Interviewer: The target is a serine/threonine protein kinase from an unclassified Paenibacillus, possibly just one domain of it: MSYVKYGIRPEFVERVKLKLKNPAVKDRIKLLVNGITKYDLADRAKVKKLVRNGASILQEKLTDTQEEQLVQFVLSLKIDPNNTFHLIKLWGMFR

The starting binder is a nanobody: QVQLVESGGGLVQPGRSLRLSCAASGYTFDILYAAWYRQAPGKQRELVASIGLFNSKKYADSVKGRFTISRDNGKNTVYLQMNSLKPEDTAVYYCNVNGAAYWGQGTQVTVSS

Co-folded model of the target and the binder:
């Protein structure tokens, strides 16, 4: 929902959601984020690496601008991966 | 196509050490996630150790303090250092990198007097 204010297009989000219906893609994203902490998600360089590798798994080519928009969006979320409420809210945001 | 080749297994006495290697070829990406599994005869394959993108490591309780997972992205290689080996560690050891769908042949580790 708030991702539009970061310049992220709804069409891109819907395309990603469709690709994540593929179990193989979903599983690789789960492995990518395995063991990620809230401190990792507050670190710009680590978030940039996550965004780049996530895009590669999803077969999405990002411009430098698109990459930065996604990095800033992820940083803004302040997600704690061990907090179930945060994960539920995140899932609801992209339904 | 990605190929995984495990090596470094062998027959050793209890208390000795082995270092397993897993060479990944055909990769154009960093190793984002890697894991070592093992399977003893008549048992299900079990996760032994894993390492995530930012070096978060996990171990099965049975190997904690004795085994260490690591990686060298420059060589596209994942390692398992196995110290203080016990007969219970006898198994075929397999690696998995970035969720590859296929398994290699594995490397046999036998710990016996």
């Amino acid at each position: 929902m708030s991702y539009v204010k970061y310049g992220i297009r709804p069409e891109f989000v819907e395309r990603v959601k469709l690709k994540l219906k593929n179990p193989a893609v979903k599983d690789r994203i789960k492995l990518l984020v395995n063991g990620i902490t809230k401190y990792d998600l507050a670190d710009r360089a680590k978030v940039k690496k996550l965004v780049r590798n996530g895009a590669s798994i999803l077969q999405e080519k990002l411009t430098d601008t698109q990459e930065e928009q996604l990095v800033q969006f992820v940083l803004s979320l302040k997600i704690d991966p061990n907090n179930t409420f945060h994960l539920i809210k995140l899932w609801g945001m992209f339904r | 196509q990605v190929q995984l080749v495990e090596s470094g297994g062998g027959l050793v006495q209890p208390g000795r050490s082995l270092r397993l290697s897993c060479a990944a070829s055909g990769y154009t990406f960093d190793i984002l996630y890697a894991a070592w599994y093992r399977q003893a005869p008549g048992k299900q394959r079990e996760l032994v150790a894993s390492i995530g993108l930012f070096n978060s490591k996990k171990y099965a309780d049975s190997v904690k303090g004795r085994f260490t997972i690591s990686r060298d992205n420059g060589k596209n290689t994942v390692y398992l250092q196995m110290n203080s080996l016990k007969p219970e560690d006898t198994a075929v050891y397999y690696c998995n990198v970035n969720g590859a769908a296929y398994w290699g042949q594995g490397t046999q580790v036998t710990v016996s007097s």

Where do they meet?

Designer: On a mostly helical patch, where the target's L31, L32 and L50 lie near a loop carrying N34, G35 and I36. From the binder's CDR1, L32 meets target L32 and N53, and Y33 meets target L31 and N34. From CDR2, L53 lies against target K49 and L50, F54 against target I36, D40, K46 and L50, and S56 against target G35. Numbering runs sequentially along each chain, with no antibody scheme. All structures and changes in binding here are computed, not measured.

Interviewer: What happens with Y33→M + K58→Q in the binder?

Designer: This mutant is predicted to be harmful, and it has no reliable placement on the target. It gives up the ring lying against target L31 and N34, along with a lysine that only grazes target N34. The ring seems the likelier loss, but the replacements come together.

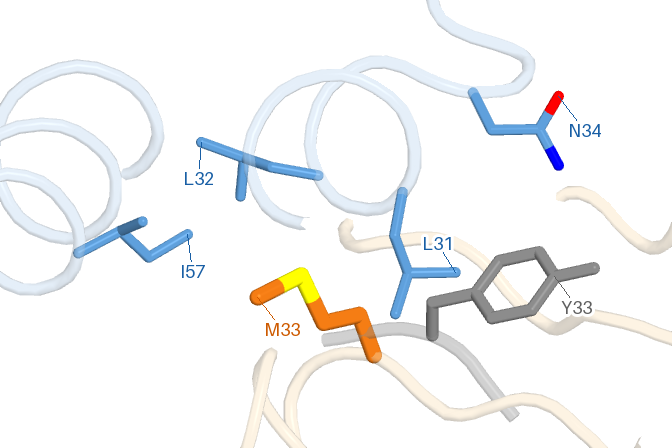
Close-up of Y33→M, with the old side chain gray, the new one orange, and target L31, L32, N34 and I57 blue. Dashes in these pictures mark polar contacts in a single prediction; the discussion ignores those that don't recur across predictions.

Interviewer: And D30→E + F54→M + N98→T + G99→S?

Designer: The prediction is very harmful, with no trustworthy complex. Binder D30, N98 and G99 make only glancing contacts, whereas F54 sits snugly against the target. A flexible methionine may fill that space poorly, though any of these replacements could contribute.

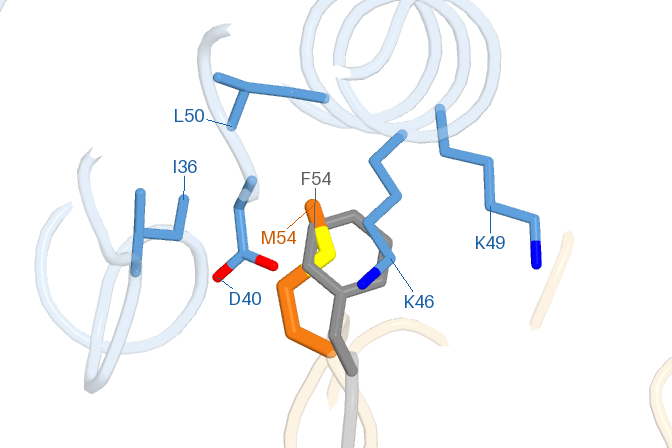
Close-up of F54→M with target I36, D40, K46, K49 and L50.

Interviewer: What about Y33→H + F54→L?

Designer: That pair is predicted to be harmful. The binding geometry becomes uncertain once both rings change, one beside target L31 and the other beside target I36 and L50. Histidine is smaller and more polar than tyrosine, and leucine lacks phenylalanine's flat face, but their effects can't be separated.

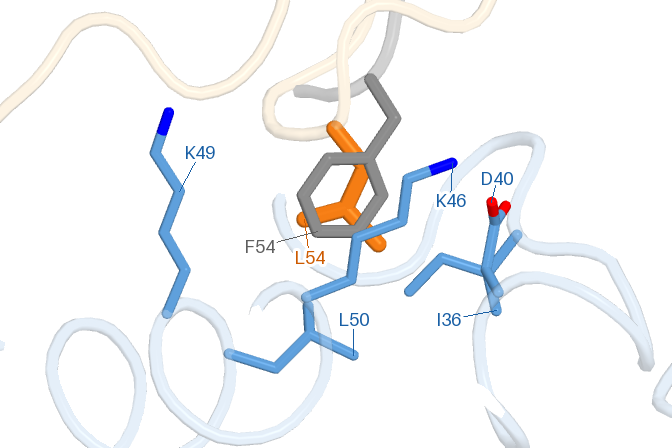
Close-up of F54→L with target I36, D40, K46, K49 and L50.

Interviewer: How does G52→N fare?

Designer: It is predicted to be helpful, and this mutant becomes the best design so far. The CDR2 glycine hardly reaches target N34, while asparagine hydrogen-bonds to that residue's backbone. Having a side chain against the target's loop apparently outweighs the contacts lost between binder L53 and target L50, and between binder S56 and target G35.

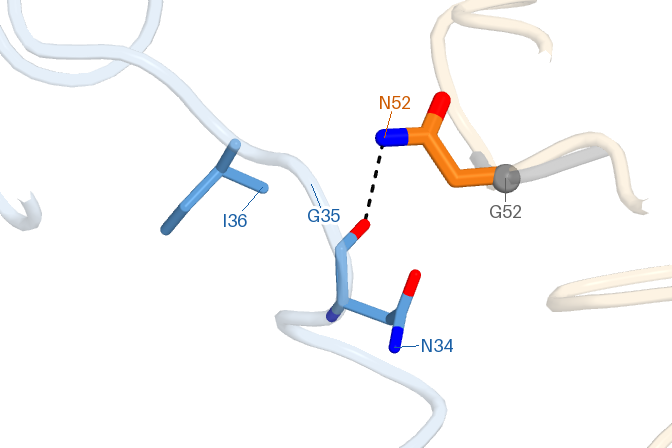
Close-up of G52→N with target N34, G35 and I36.

Interviewer: From there, Y33→R + N52→T + L53→G + G99→N?

Designer: Together they are predicted to be severely harmful, leaving no dependable binding mode. A charged side chain replaces the ring beside target L31, and glycine removes the side chain resting on target K49. Either could be costly, and binder position 52 and CDR3 change too.

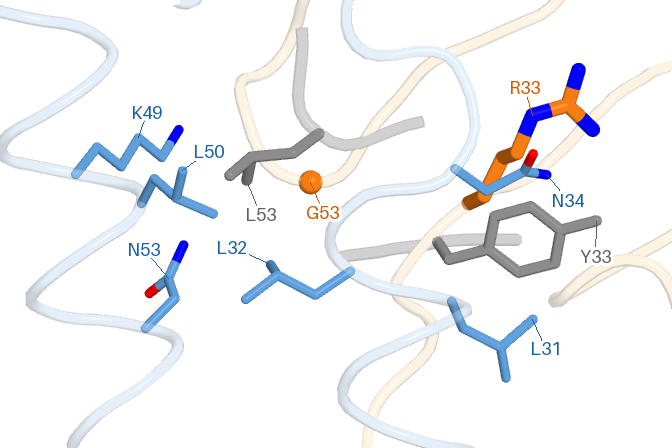
Close-up of L53→G and Y33→R with target L31, L32, N34, K49, L50 and N53.

Interviewer: What of Y33→I + L53→N + K58→L + G99→F?

Designer: Very harmful, by prediction, and the binder can't be placed with any certainty. Binder positions 58 and 99 start with only marginal contacts, so suspicion falls on losing the ring at target L31 and the nonpolar contact with target K49. Neither is isolated.

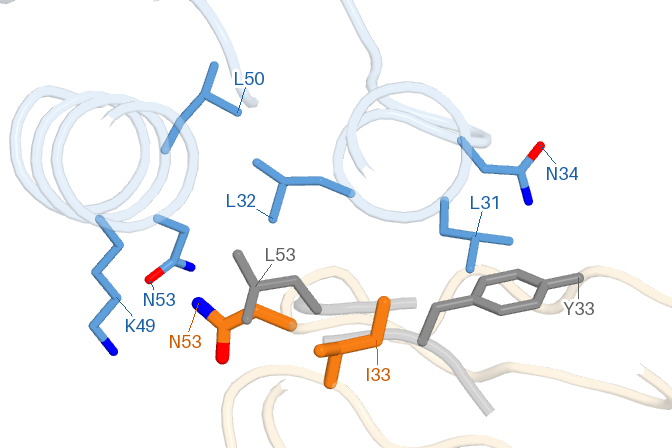
Close-up of L53→N and Y33→I with target L31, L32, N34, K49, L50 and N53.

Interviewer: What does F54→V do alone?

Designer: It is predicted to be harmless, with about the same standing, and the best design so far keeps F54. Valine still reaches target D40, K46 and L50 but loses I36 and K49. Binder L32 also lets go of target N53. Neighbours may compensate: binder L53 picks up target N53, binder N52 hydrogen-bonds to the target's G35 backbone, and binder S56 to target D40. So a ring isn't indispensable here.

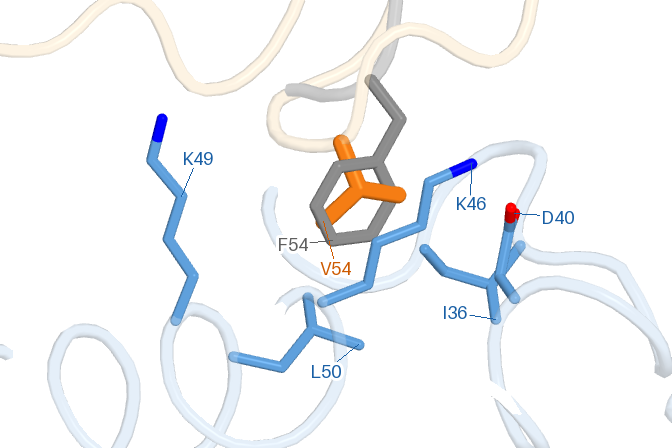
Close-up of F54→V with target I36, D40, K46, K49 and L50.

Interviewer: And F54→Y?

Designer: That replacement is predicted to be highly harmful, and no credible complex emerges. Tyrosine adds only a hydroxyl. Phenylalanine nestles among target I36, D40, K46, K49 and L50, so I infer that there is no room for the extra group, or no suitable partner for it.

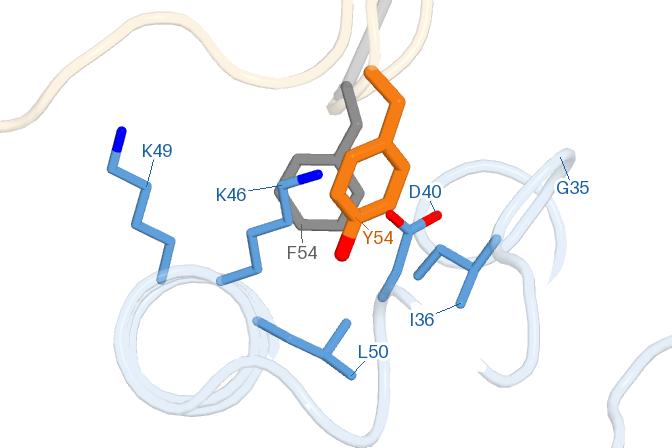
Close-up of F54→Y with target G35, I36, D40, K46, K49 and L50.

Interviewer: How about L53→R?

Designer: The prediction is harmful. Leucine rests on target K49, but arginine goes to target L32 and the binder shifts. Binder N52 moves its backbone hydrogen bond from target N34 to G35, binder Y33 trades target L31 for G35, and binder L32 trades target N53 for L31. A positive charge beside the target's lysine plausibly drives the rearrangement.

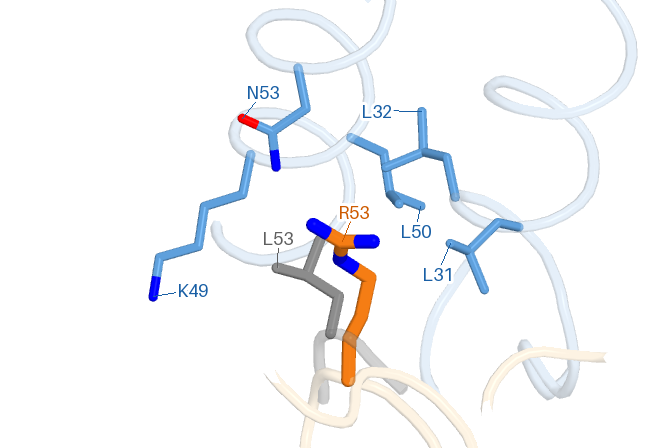
Close-up of L53→R with target L31, L32, K49, L50 and N53.

Interviewer: What comes of Y33→F + N52→I + K57→T + A100→D?

Designer: This mutant is predicted to be harmful. Binder F33 keeps target L31 but loses N34, and binder I52 touches target G35 without the old hydrogen bond. Binder position 57 stays out of contact. There are gains: binder D100 forms a salt bridge with target R28, the binder's T28 backbone hydrogen-bonds to target S56, and binder F29 meets target R28 and I57. These may not make up for releasing target N34.

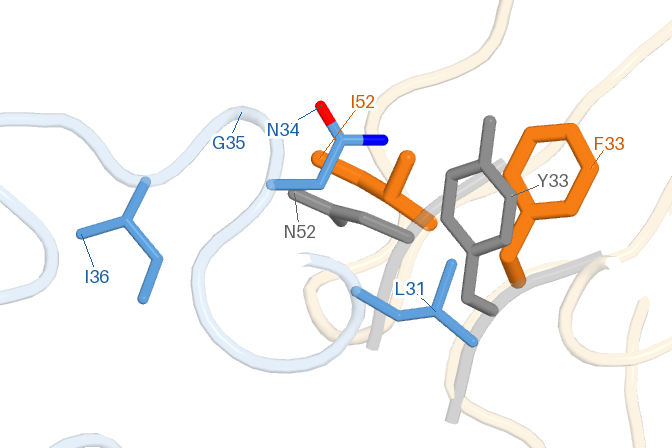
Close-up of N52→I and Y33→F with target L31, N34, G35 and I36.

Interviewer: And Y33→S + F54→D?

Designer: These are predicted to be very harmful, with no convincing fit to the target. Serine is probably too short to cover target L31, and aspartate brings a negative charge to the spot beside target D40, I36 and L50. Both look unfavorable, though their shares are unknown.

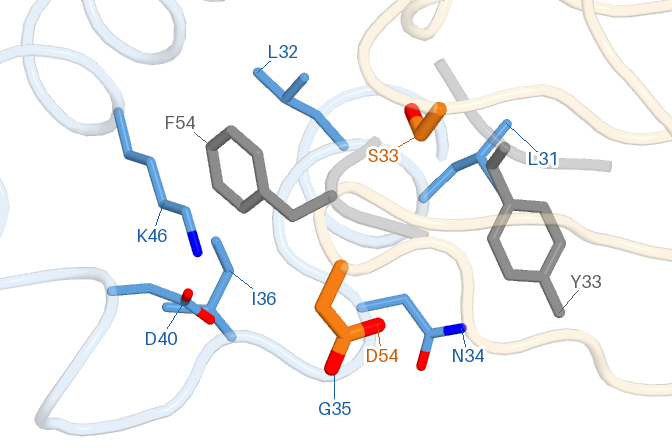
Close-up of F54→D and Y33→S with target L31, L32, N34, G35, I36, D40 and K46.

Interviewer: What about N52→T by itself?

Designer: Predicted to be harmless, it makes no clear difference, and N52 stays. Threonine lies against target N34 without the backbone hydrogen bond. That suggests a compact side chain touching this residue is enough, and that the earlier mutant containing T52 owes its trouble to its other replacements or their combination.

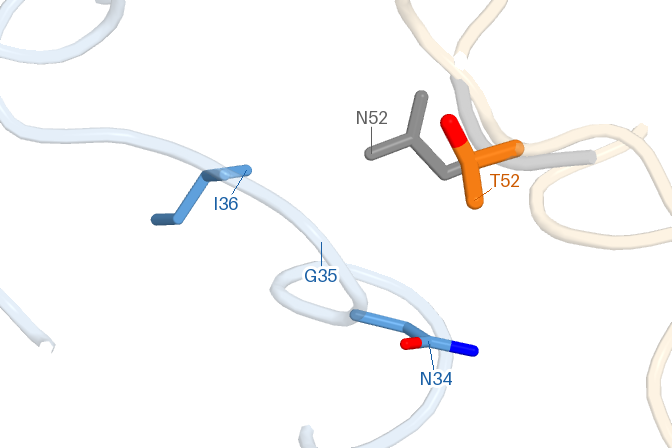
Close-up of N52→T with target N34, G35 and I36.

Interviewer: How do Y33→W + L53→I turn out?

Designer: They are predicted to be helpful, and both enter the best design so far. Tryptophan keeps target L31 and N34 while offering a broader ring. Isoleucine holds target K49 and also reaches L50, and binder N52 adds a hydrogen bond to the target's G35 backbone. Fuller nonpolar coverage is a plausible reason, but the credit belongs to the pair.

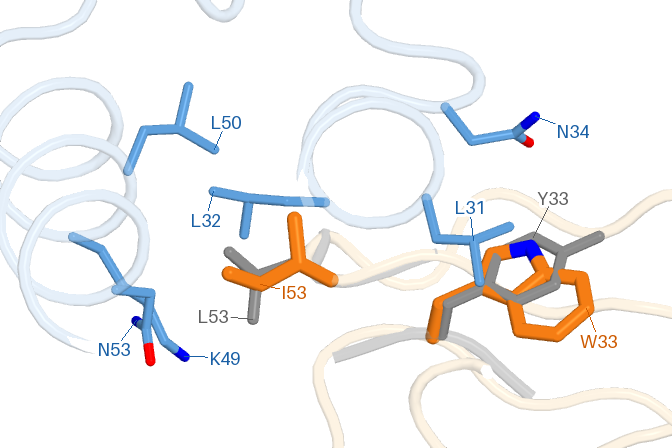
Close-up of L53→I and Y33→W with target L31, L32, N34, K49, L50 and N53.

Interviewer: What does the binder's L32→T do?

Designer: It is predicted to be helpful and is carried forward. Threonine meets target L32 and N53 just as leucine does, while binder N98 in CDR3 gains a contact with target R28. The contacts don't clearly explain the improvement.

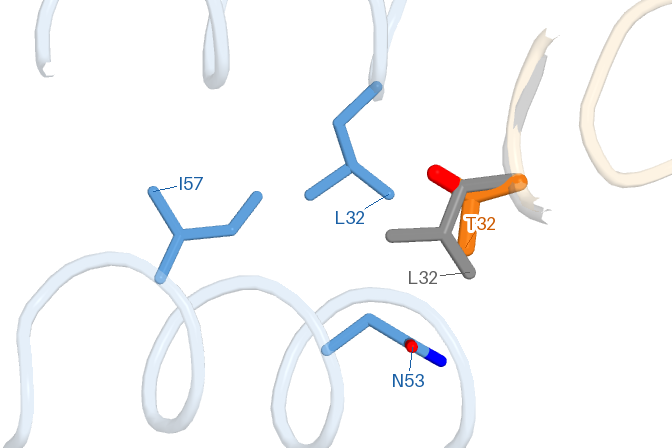
Close-up of L32→T with target L32, N53 and I57.

Interviewer: And T28→V + D30→Q + T32→F + K57→I?

Designer: The prediction is helpful, making this mutant the best design so far. Binder D30 only skims target N53, whereas glutamine lies against it and forms a hydrogen bond. Binder F32 leaves target N53 and spans a nonpolar patch of target L31, L32 and I57. Binder F29 gains target N53 and S56, while binder N98 loses target R28. The binder's V28 and I57 make no steady contact, so Q30 and F32 are the likelier contributors, though neither is isolated.

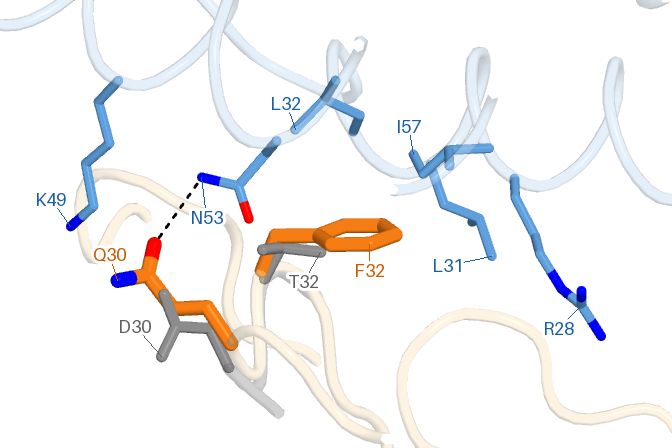
Close-up of T32→F and D30→Q with target R28, L31, L32, K49, N53 and I57.

Interviewer: What about V28→P + W33→R + N52→T + A101→D?

Designer: That set is predicted to be strongly harmful, and the complex is no longer reliably defined. Arginine again displaces the ring at target L31 and N34. Since T52 is tolerated alone in an earlier design, I suspect the arginine more, although proline could also distort CDR1 and binder A101, near target R28, becomes charged.

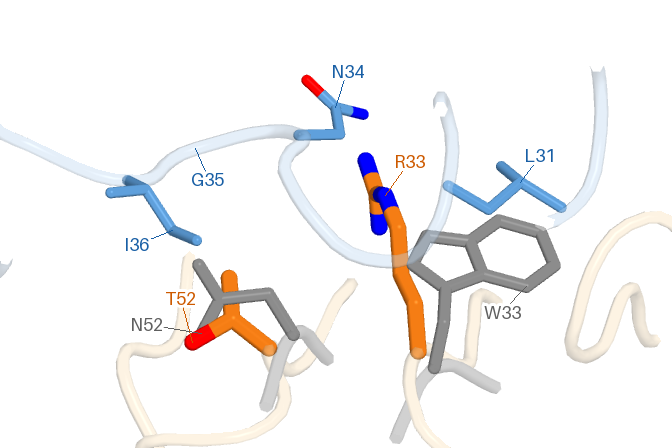
Close-up of W33→R and N52→T with target L31, N34, G35 and I36.

Interviewer: And F54→H?

Designer: It is predicted to be very harmful. Histidine touches and hydrogen-bonds to target D40 but gives up target I36, K46, K49 and L50. Binder I53 loses target L50, binder F29 loses target S56, and binder Q30 gains target K49 while losing its hydrogen bond to target N53. The new polar contact seems a poor exchange for the nonpolar ones.

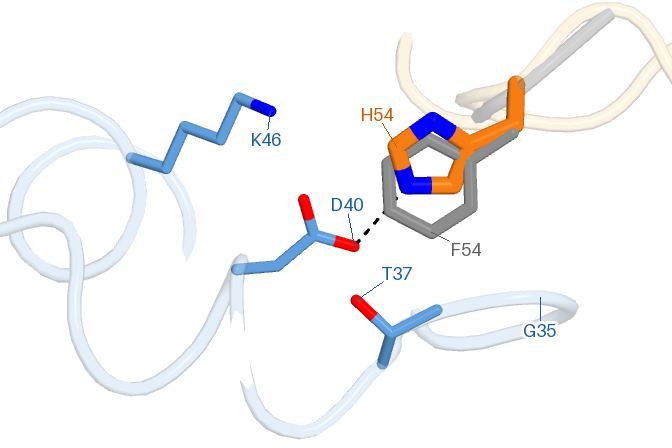
Close-up of F54→H, the old binder overlaid on the new pose, with target G35, T37, D40 and K46.

Interviewer: Which design is best overall?

Designer: The one carrying T28→V + D30→Q + L32→F + Y33→W + G52→N + L53→I + K57→I. It is predicted to bind far better than the start, with a confidently modelled interface: QVQLVESGGGLVQPGRSLRLSCAASGYVFQIFWAAWYRQAPGKQRELVASINIFNSIKYADSVKGRFTISRDNGKNTVYLQMNSLKPEDTAVYYCNVNGAAYWGQGTQVTVSS

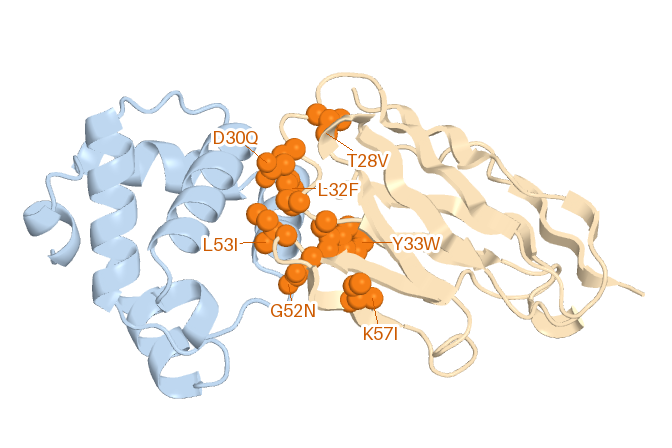
The whole final complex, with the target pale blue, the binder pale orange, and side chains that differ from the start as orange spheres.

Interviewer: So what does this target want from a binder?

Designer: The predictions favor nonpolar coverage from CDR1 and CDR2, edged with hydrogen bonds. In CDR1, that means a large aromatic ring at 33 against target L31 and N34. The best design also has F32 over target L31, L32 and I57, Q30 bonded to target N53, and F29 along target R52, N53 and S56. In CDR2, they favor asparagine or threonine at 52 against target N34, a branched nonpolar residue at 53 against target K49 and L50, and phenylalanine at 54 beside target I36 and L50, with valine tolerated.

They disfavor tyrosine or histidine at binder position 54 and arginine at 53. Every mutant lacking tyrosine or tryptophan at binder position 33 also fares worse, though always alongside other replacements. And a new salt bridge or hydrogen bond is no predicted bargain when it comes with the loss of these central contacts.